Side-chain edits in a minibinder designed against LptE

The target was the LPS assembly lipoprotein LptE of the Burkholderia cepacia complex, modelled with this sequence: MTKEGRRFLTRALALAGIAISLSACGFKLRGQQNYVFKQLTIVGAEPSLAIRIKRFVEAGSDTRIVETIEDADAVLRISESRNQSVLARNSKSKNGTVQEYQLDYTMEYALTSADGTLLIAPSAIVLNRGMLYNTKYQAAKELEASLLYSNMQDDAASQIMRRFSTVHSLRPAPTEVQPSIAPLGPPAPPF

The starting design was a minibinder of 63 residues: DDERERYFFNFMRRVFQEMEDLFEEMLEMAREGGSPEEFEELFEEFLYMFYLMFQFILEYLEQ

Backbone model:
Amino acid sequence: MTKEGRRFLTRALALAGIAISLSACGFKLRGQQNYVFKQLTIVGAEPSLAIRIKRFVEAGSDTRIVETIEDADAVLRISESRNQSVLARNSKSKNGTVQEYQLDYTMEYALTSADGTLLIAPSAIVLNRGMLYNTKYQAAKELEASLLYSNMQDDAASQIMRRFSTVHSLRPAPTEVQPSIAPLGPPAPPF
Amino acid sequence: DDERERYFFNFMRRVFQEMEDLFEEMLEMAREGGSPEEFEELFEEFLYMFYLMFQFILEYLEQ
């Protein structure tokens, strides 16, 4: 075996060992989640968000998404809202005026059992992203905004799914209901 | 499905037109001998638009 081949093999083994160690530690602990509810229905979400939540839940747990409340153990109720605002900051470039935009995404949600018992109290997730676009290129602006909203939907869905594991009963005592969480951020500037 | 596909095609046509416009600005700057910083800025903008278009197409195909 050549000197260069031996060094390459040693490096490859070291990288493989690190990757295996990280996978065993993190993957094993977060791999499969088993929620107390086994059939979940989603109400109020846009179709794209509902598909994303279904993929996440069914890939990471033994819970399945069902079409109707009658078939479900639990109901996730979602209300989404979006807002786009223009910030006062702008600048010039050689090919036009660059404008800064703020994209806001709000997801309100609650989780109940099929009989209406509250499992997670009404909560809100507020996210924002900034983007800069030359006012000349409106299609490019629309393109990036669409992708940023999808990213914020993924972020919000991930946050909700972390809360699913905190529910330990479909009939919790009142003190066992997961509390309302809503960010107390500063109000948006008036424009 | 036909309406969704037609809307996607028309939107992509608008994006391609804007990419062509930006590319023409890059060629004009190169011909006029603009600063390297200005050319690099336009080129990075062009590549970013291409990246965004590619991501959008992938999301469309997944639905």
């Amino acid at each position: 075996m050549t000197k260069e081949g031996r060094r390459f093999l040693t490096r490859a083994l070291a990288l493989a060992g690190i990757a295996i160690s990280l996978s065993a530690c993190g993957f094993k602990l977060r791999g499969q989640q088993n929620y107390v509810f086994k059939q979940l229905t989603i109400v109020g979400a846009e179709p794209s968000l509902a598909i994303r939540i279904k993929r996440f839940v069914e890939a990471g747990s033994d819970t399945r998404i069902v079409e109707t409340i009658e078939d479900a153990d639990a109901v996730l109720r979602i209300s989404e809202s979006r807002n786009q605002s223009v910030l006062a900051r702008n600048s010039k470039s050689k090919n036009g005026t660059v404008q800064e935009y703020q994209l806001d995404y709000t997801m309100e949600y609650a989780l109940t059992s099929a009989d209406g018992t509250l499992l997670i109290a009404p909560s809100a997730i507020v996210l924002n992203r900034g983007m800069l676009y030359n006012t000349k290129y409106q299609a490019a602006k629309e393109l990036e905004a669409s992708l940023l909203y999808s990213n914020m939907q993924d972020d919000a869905a991930s946050q909700i799914m972390r809360r699913f594991s905190t529910v330990h009963s479909l009939r919790p005592a009142p003190t066992e209901v997961q509390p309302s969480i809503a960010p107390l951020g500063p109000p948006a500037p008036p424009f | 499905d036909d309406e969704r596909e037609r809307y996607f095609f028309n939107f992509m046509r608008r994006v391609f037109q804007e990419m062509e416009d930006l590319f023409e600005e890059m060629l004009e700057m190169a011909r006029e001998g603009g600063s390297p910083e200005e050319f690099e800025e336009l080129f990075e903008e062009f590549l970013y638009m291409f990246y965004l278009m590619f991501q959008f197409i992938l999301e469309y195909l997944e639905q």

The site centred on the target helix running from Q138 to S150, which presented A139, A140, L143 and L147 alongside the acidic E142 and E144. Target K136 and Y137 lay in the preceding loop, and R52 and R55 in a neighbouring helix. The binder met this surface with two helices.

All structures and outcomes described here were computed, and no measurement of affinity supports them. Each mutant was made from, and compared with, the best design up to that point, termed the reference.

(1) F11Y and R14Y, both in binder helix 1, made predicted binding far weaker. F11 had rested against target A139, E142 and L143, while R14 had touched A139 and formed a salt bridge with E142. The mutant could not be placed reliably. A hydroxyl in a largely nonpolar contact, the loss of the charge pair, or both may have been responsible.

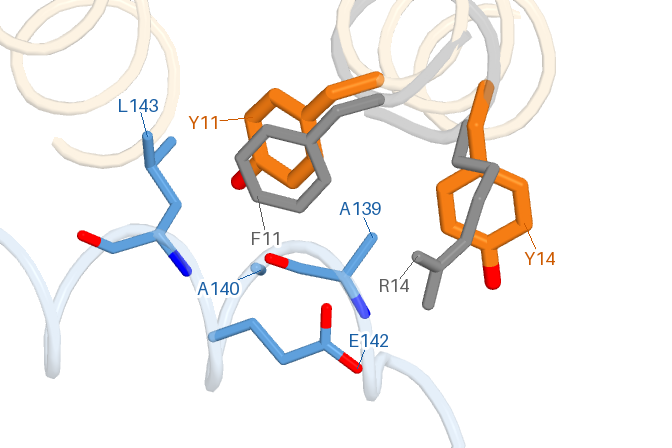
F11Y and R14Y overlaid on the reference pose, with old side chains in gray, new ones in orange, and target A139, E142 and L143 in blue. In every panel, a dashed line is a polar contact in that particular model; the text goes by what most predictions agree on, which may be fewer bonds.

(2) With M49I and L52Y in helix 2, predicted affinity fell sharply. M49 had covered target A140, and L52 had sat among L143, E144 and L147. No dependable pose emerged. A branched isoleucine or a bulky tyrosine may have fitted poorly against the target helix.

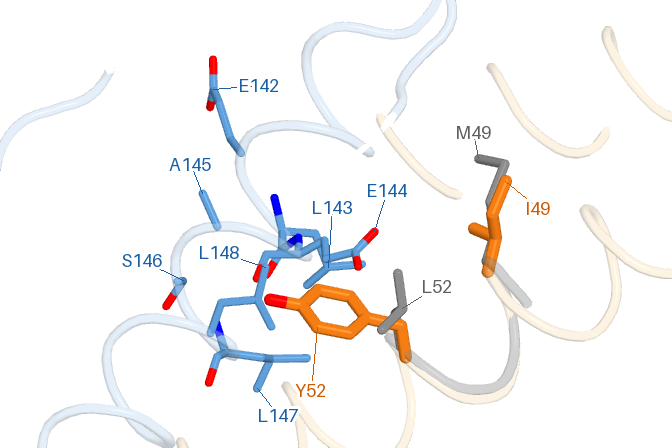
M49I and L52Y superimposed on the reference pose, near target L143, E144 and L147.

(3) The mutant carrying M49Y and F56L was much less likely to bind, by the model. In the reference, these helix 2 residues met target A140 and the L143/L147 pair, respectively. The mutant's placement was uncertain, so crowding by tyrosine and poorer coverage by leucine both remained possible causes.

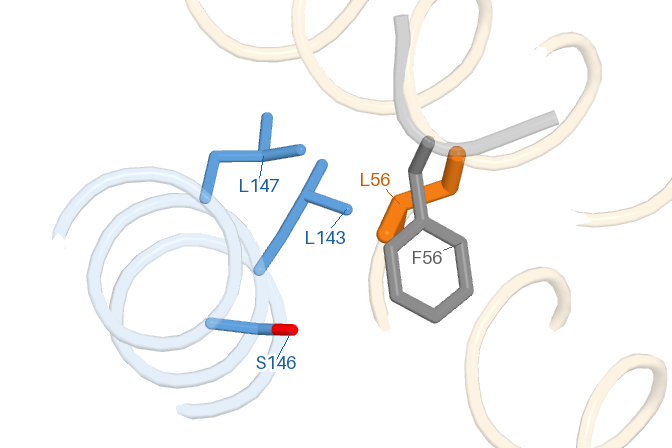
F56L laid onto the reference pose, with target L143, S146 and L147.

(4) F56K alone was predicted to be very harmful. It replaced the aromatic ring lying over target L143 and L147 with a charged chain, and no convincing complex was obtained. The result suggested that this patch needed a nonpolar partner, since leucines cannot compensate a lysine for the water it sheds on burial.

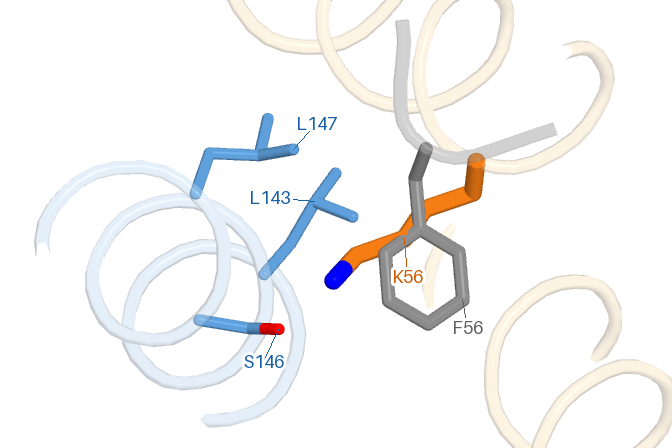
F56K in the reference pose, beside target L143, S146 and L147.

(5) Predicted affinity rose with E45M, in helix 2. The glutamate had only grazed target N134 and Y137, whereas methionine settled against Y137. Its flexible, sulfur-containing chain probably suited the aromatic ring well enough to outweigh a lost hydrogen bond between binder E25 and the same tyrosine. This mutant became the reference.

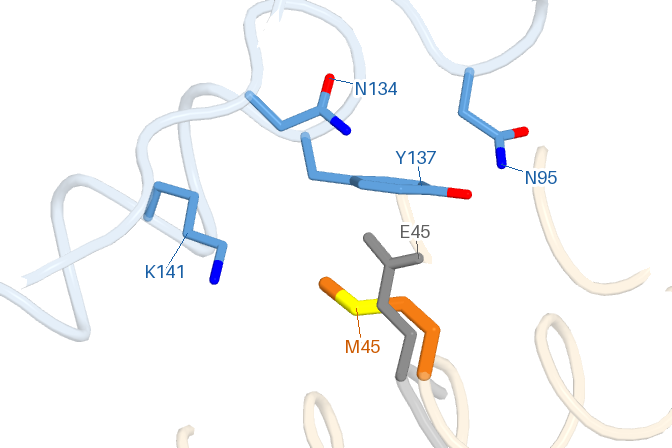
E45M with target N95, N134, Y137 and K141.

(6) L22T and Q55L together gave stronger predicted binding. Position 22, in helix 1, stayed at the fringe of target Y137, and position 55, in helix 2, stayed against target L147. Exchanging a polar amide for leucine plausibly improved the latter contact, although the edits were not tested separately. Both were carried forward.

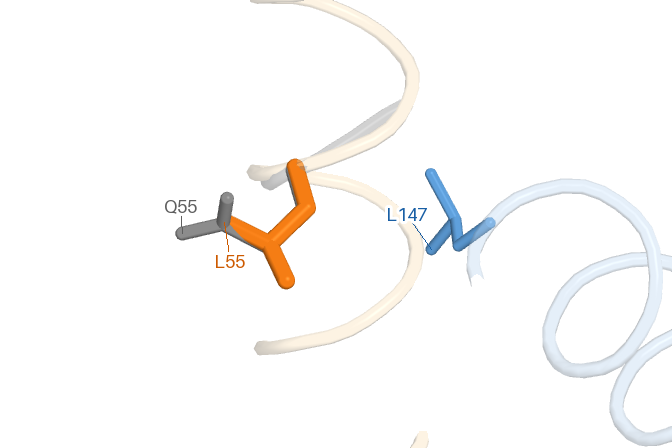
Q55L next to target L147.

(7) Y48R and M53R, in helix 2, lowered predicted affinity greatly. Y48 had lain against target E144 and hydrogen-bonded to it, while M53 had only brushed L143. Although arginine can pair with glutamate, the mutant had no trustworthy pose. Removal of the ring or a new charge near target L143 could account for this.

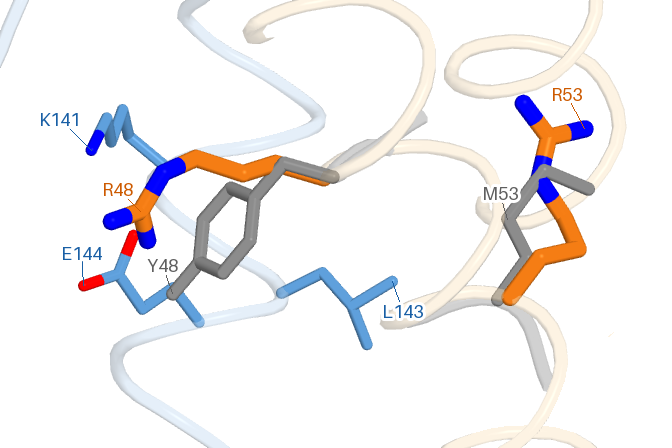
Y48R and M53R overlaid on the reference pose, with target K141, L143 and E144.

(8) E18Q, in helix 1, weakened predicted binding. E18 had contacted target Y137 and A139 and hydrogen-bonded to the backbone of Q138, A139 and A140. Glutamine kept most of this but exchanged Q138 for K136, and binder F11 lost contact with target A139. Backbone amides exposed at the start of a helix favor a negative charge, which probably made glutamate the better cap.

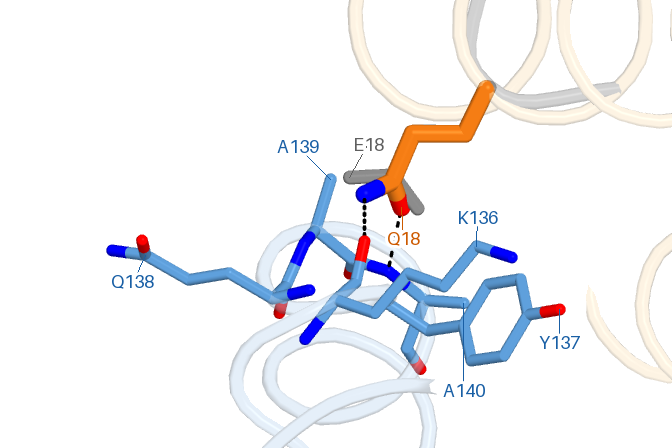
E18Q, with the old binder laid onto the new pose, beside target K136 to A140.

(9) Combining L42F and E62K in helix 2 was predicted to be strongly harmful. Position 42 remained marginal to target K136 and Y137. K62 kept a backbone hydrogen bond to target R55 but lost the salt bridge, and binder E59 lost its hydrogen bond to target S150. Charge reversal beside an arginine seemed the likelier cause, though L42F could not be excluded.

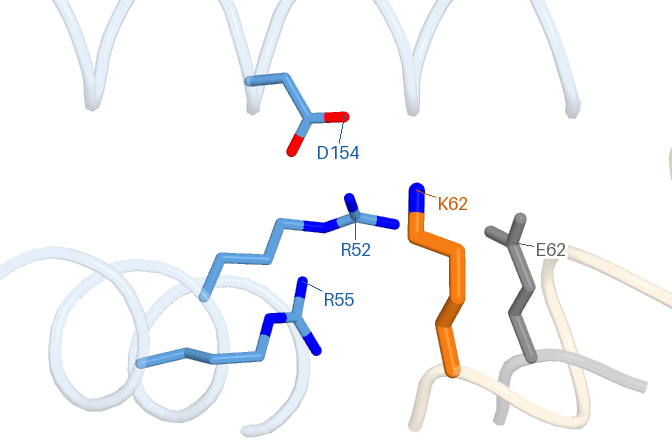
E62K with target R52, R55 and D154.

(10) L55M made the design less likely to bind, by the model. Leucine had fitted against target L147, which methionine scarcely reached. Hydrophobicity alone therefore appeared insufficient at this helix 2 position, where the compact, branched shape of leucine probably mattered.

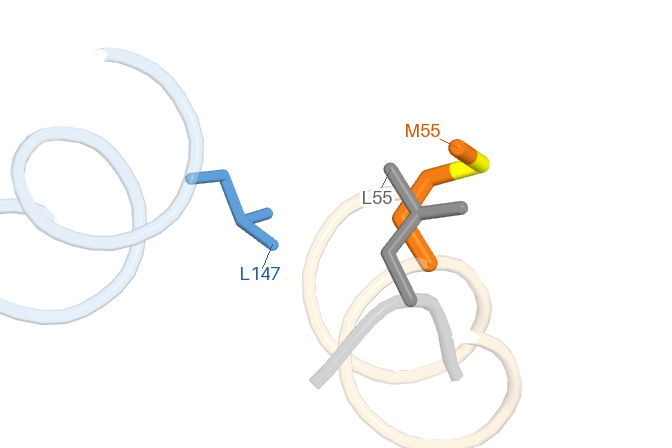
L55M beside target L147.

(11) Predicted binding was far weaker after M45L and E59Q, both in helix 2. M45 had leaned on target Y137, and E59 had made a salt bridge with R52 and a hydrogen bond with S150. The new contacts could not be assigned with confidence. Glutamine lacked the charge needed for that bridge, and leucine may have matched the tyrosine less well.

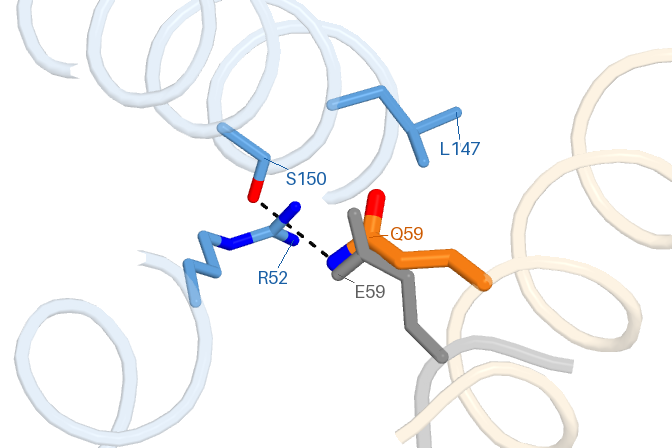
E59Q with target R52, L147 and S150.

(12) Y48A with F56E caused a steep fall in predicted affinity. These edits removed the helix 2 rings that had met target E144 and L143, respectively, and left the binding geometry unresolved. Alanine could not supply the tyrosine's hydrogen bond, and glutamate at position 56, like lysine before it, was presumably ill suited to a nonpolar surface.

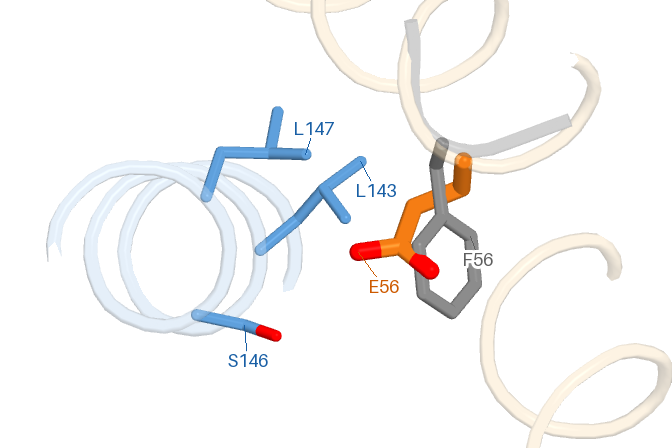
F56E superimposed on the reference pose, with target L143, S146 and L147.

(13) E38D was predicted to be harmless but brought no gain. Both acids at this helix 2 position made only glancing contact with target K94, so shortening the chain probably disturbed little. The reference kept E38.

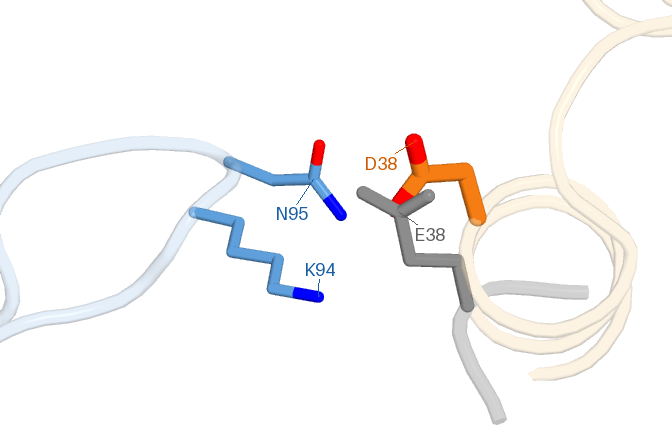
E38D near target K94 and N95.

(14) E3A and F11L, in helix 1, were jointly predicted to be helpful. Position 3 had no persistent target contact in either form. L11 met target A139, E142 and L143 as phenylalanine had, while binder L52 lost contact with target L143. These contacts did not explain the gain. Both edits entered the reference.

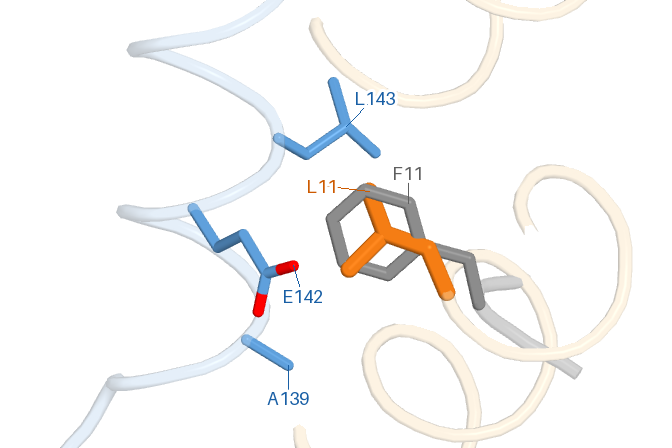
F11L with target A139, E142 and L143.

(15) With V15A and E18R in helix 1, the design was far less likely to bind, by the model. V15 had touched target A139 and L143, whereas alanine reached only L143. The binder adopted a different pose, in which R18 abandoned the start of the target helix for L147 and S150, hydrogen-bonding to the serine but approaching the like charge of target R52. Loss of the acidic cap probably contributed, in keeping with E18Q.

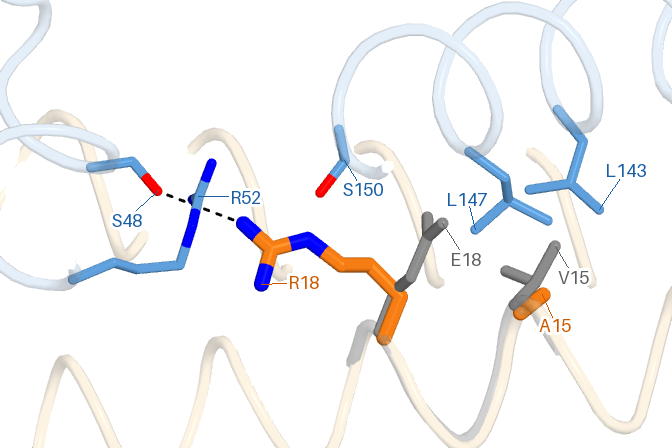
V15A and E18R, with the old binder laid onto the new pose, near target R52, L143, L147 and S150.

(16) Predicted affinity fell with L42Y and F56L, in helix 2. Where L42 had been peripheral, Y42 hydrogen-bonded to target N95 and K136, and binder L52 regained target L143. L56, however, kept target L143 while losing L147. Reduced coverage of that leucine may have outweighed the new hydrogen bonds, and neither edit was retained.

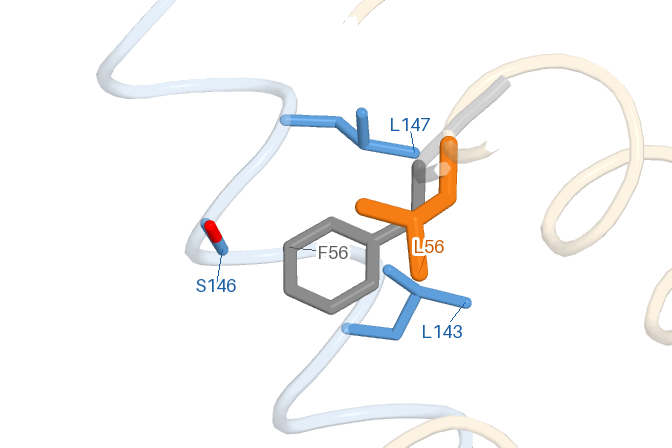
F56L with target L143, S146 and L147.

The best design overall was mutant 14, which carried E3A, F11L, L22T, E45M and Q55L and had far stronger predicted binding than the start. Its sequence was: DDARERYFFNLMRRVFQEMEDTFEEMLEMAREGGSPEEFEELFEMFLYMFYLMFLFILEYLEQ

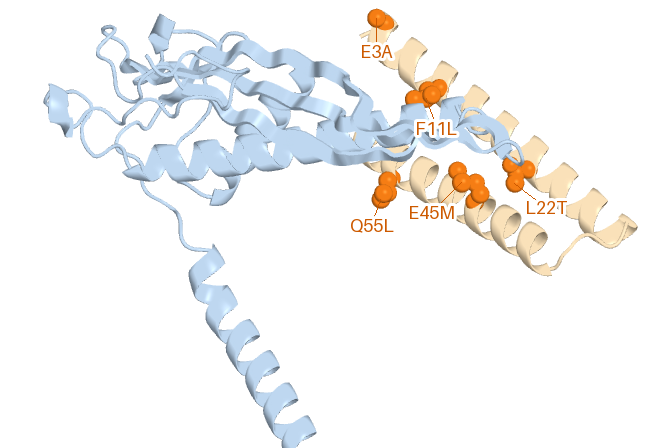
The final complex, with the target in pale blue, the binder in pale orange and side chains that differ from the start as orange spheres.

Taken together, the predictions favored a nonpolar face along the target helix. Binder L11 and V15 covered target A139 and L143, binder M49 covered target Y137 and A140, and binder L52, L55 and F56 gathered around target L147, with F56 also reaching L143. Single edits supported methionine over glutamate at binder position 45, facing target Y137, as well as leucine over methionine at 55 and phenylalanine over lysine at 56.

Around this core, the favored design was mostly acidic. Binder E18 capped the target helix, and binder E25, E59 and E62 paired with target K136, R52 and R55, respectively. Binder Y7 and R14 engaged target E142, and binder Y48 engaged target E144. Among these polar positions, only E18 was edited alone. The predictions argued against removing its charge or placing a charge at position 56. Less directly, through paired edits, they also disfavored shrinking F56, replacing Y48, breaking the salt bridges of R14, E59 or E62, and introducing tyrosine at binder positions 11, 49 or 52.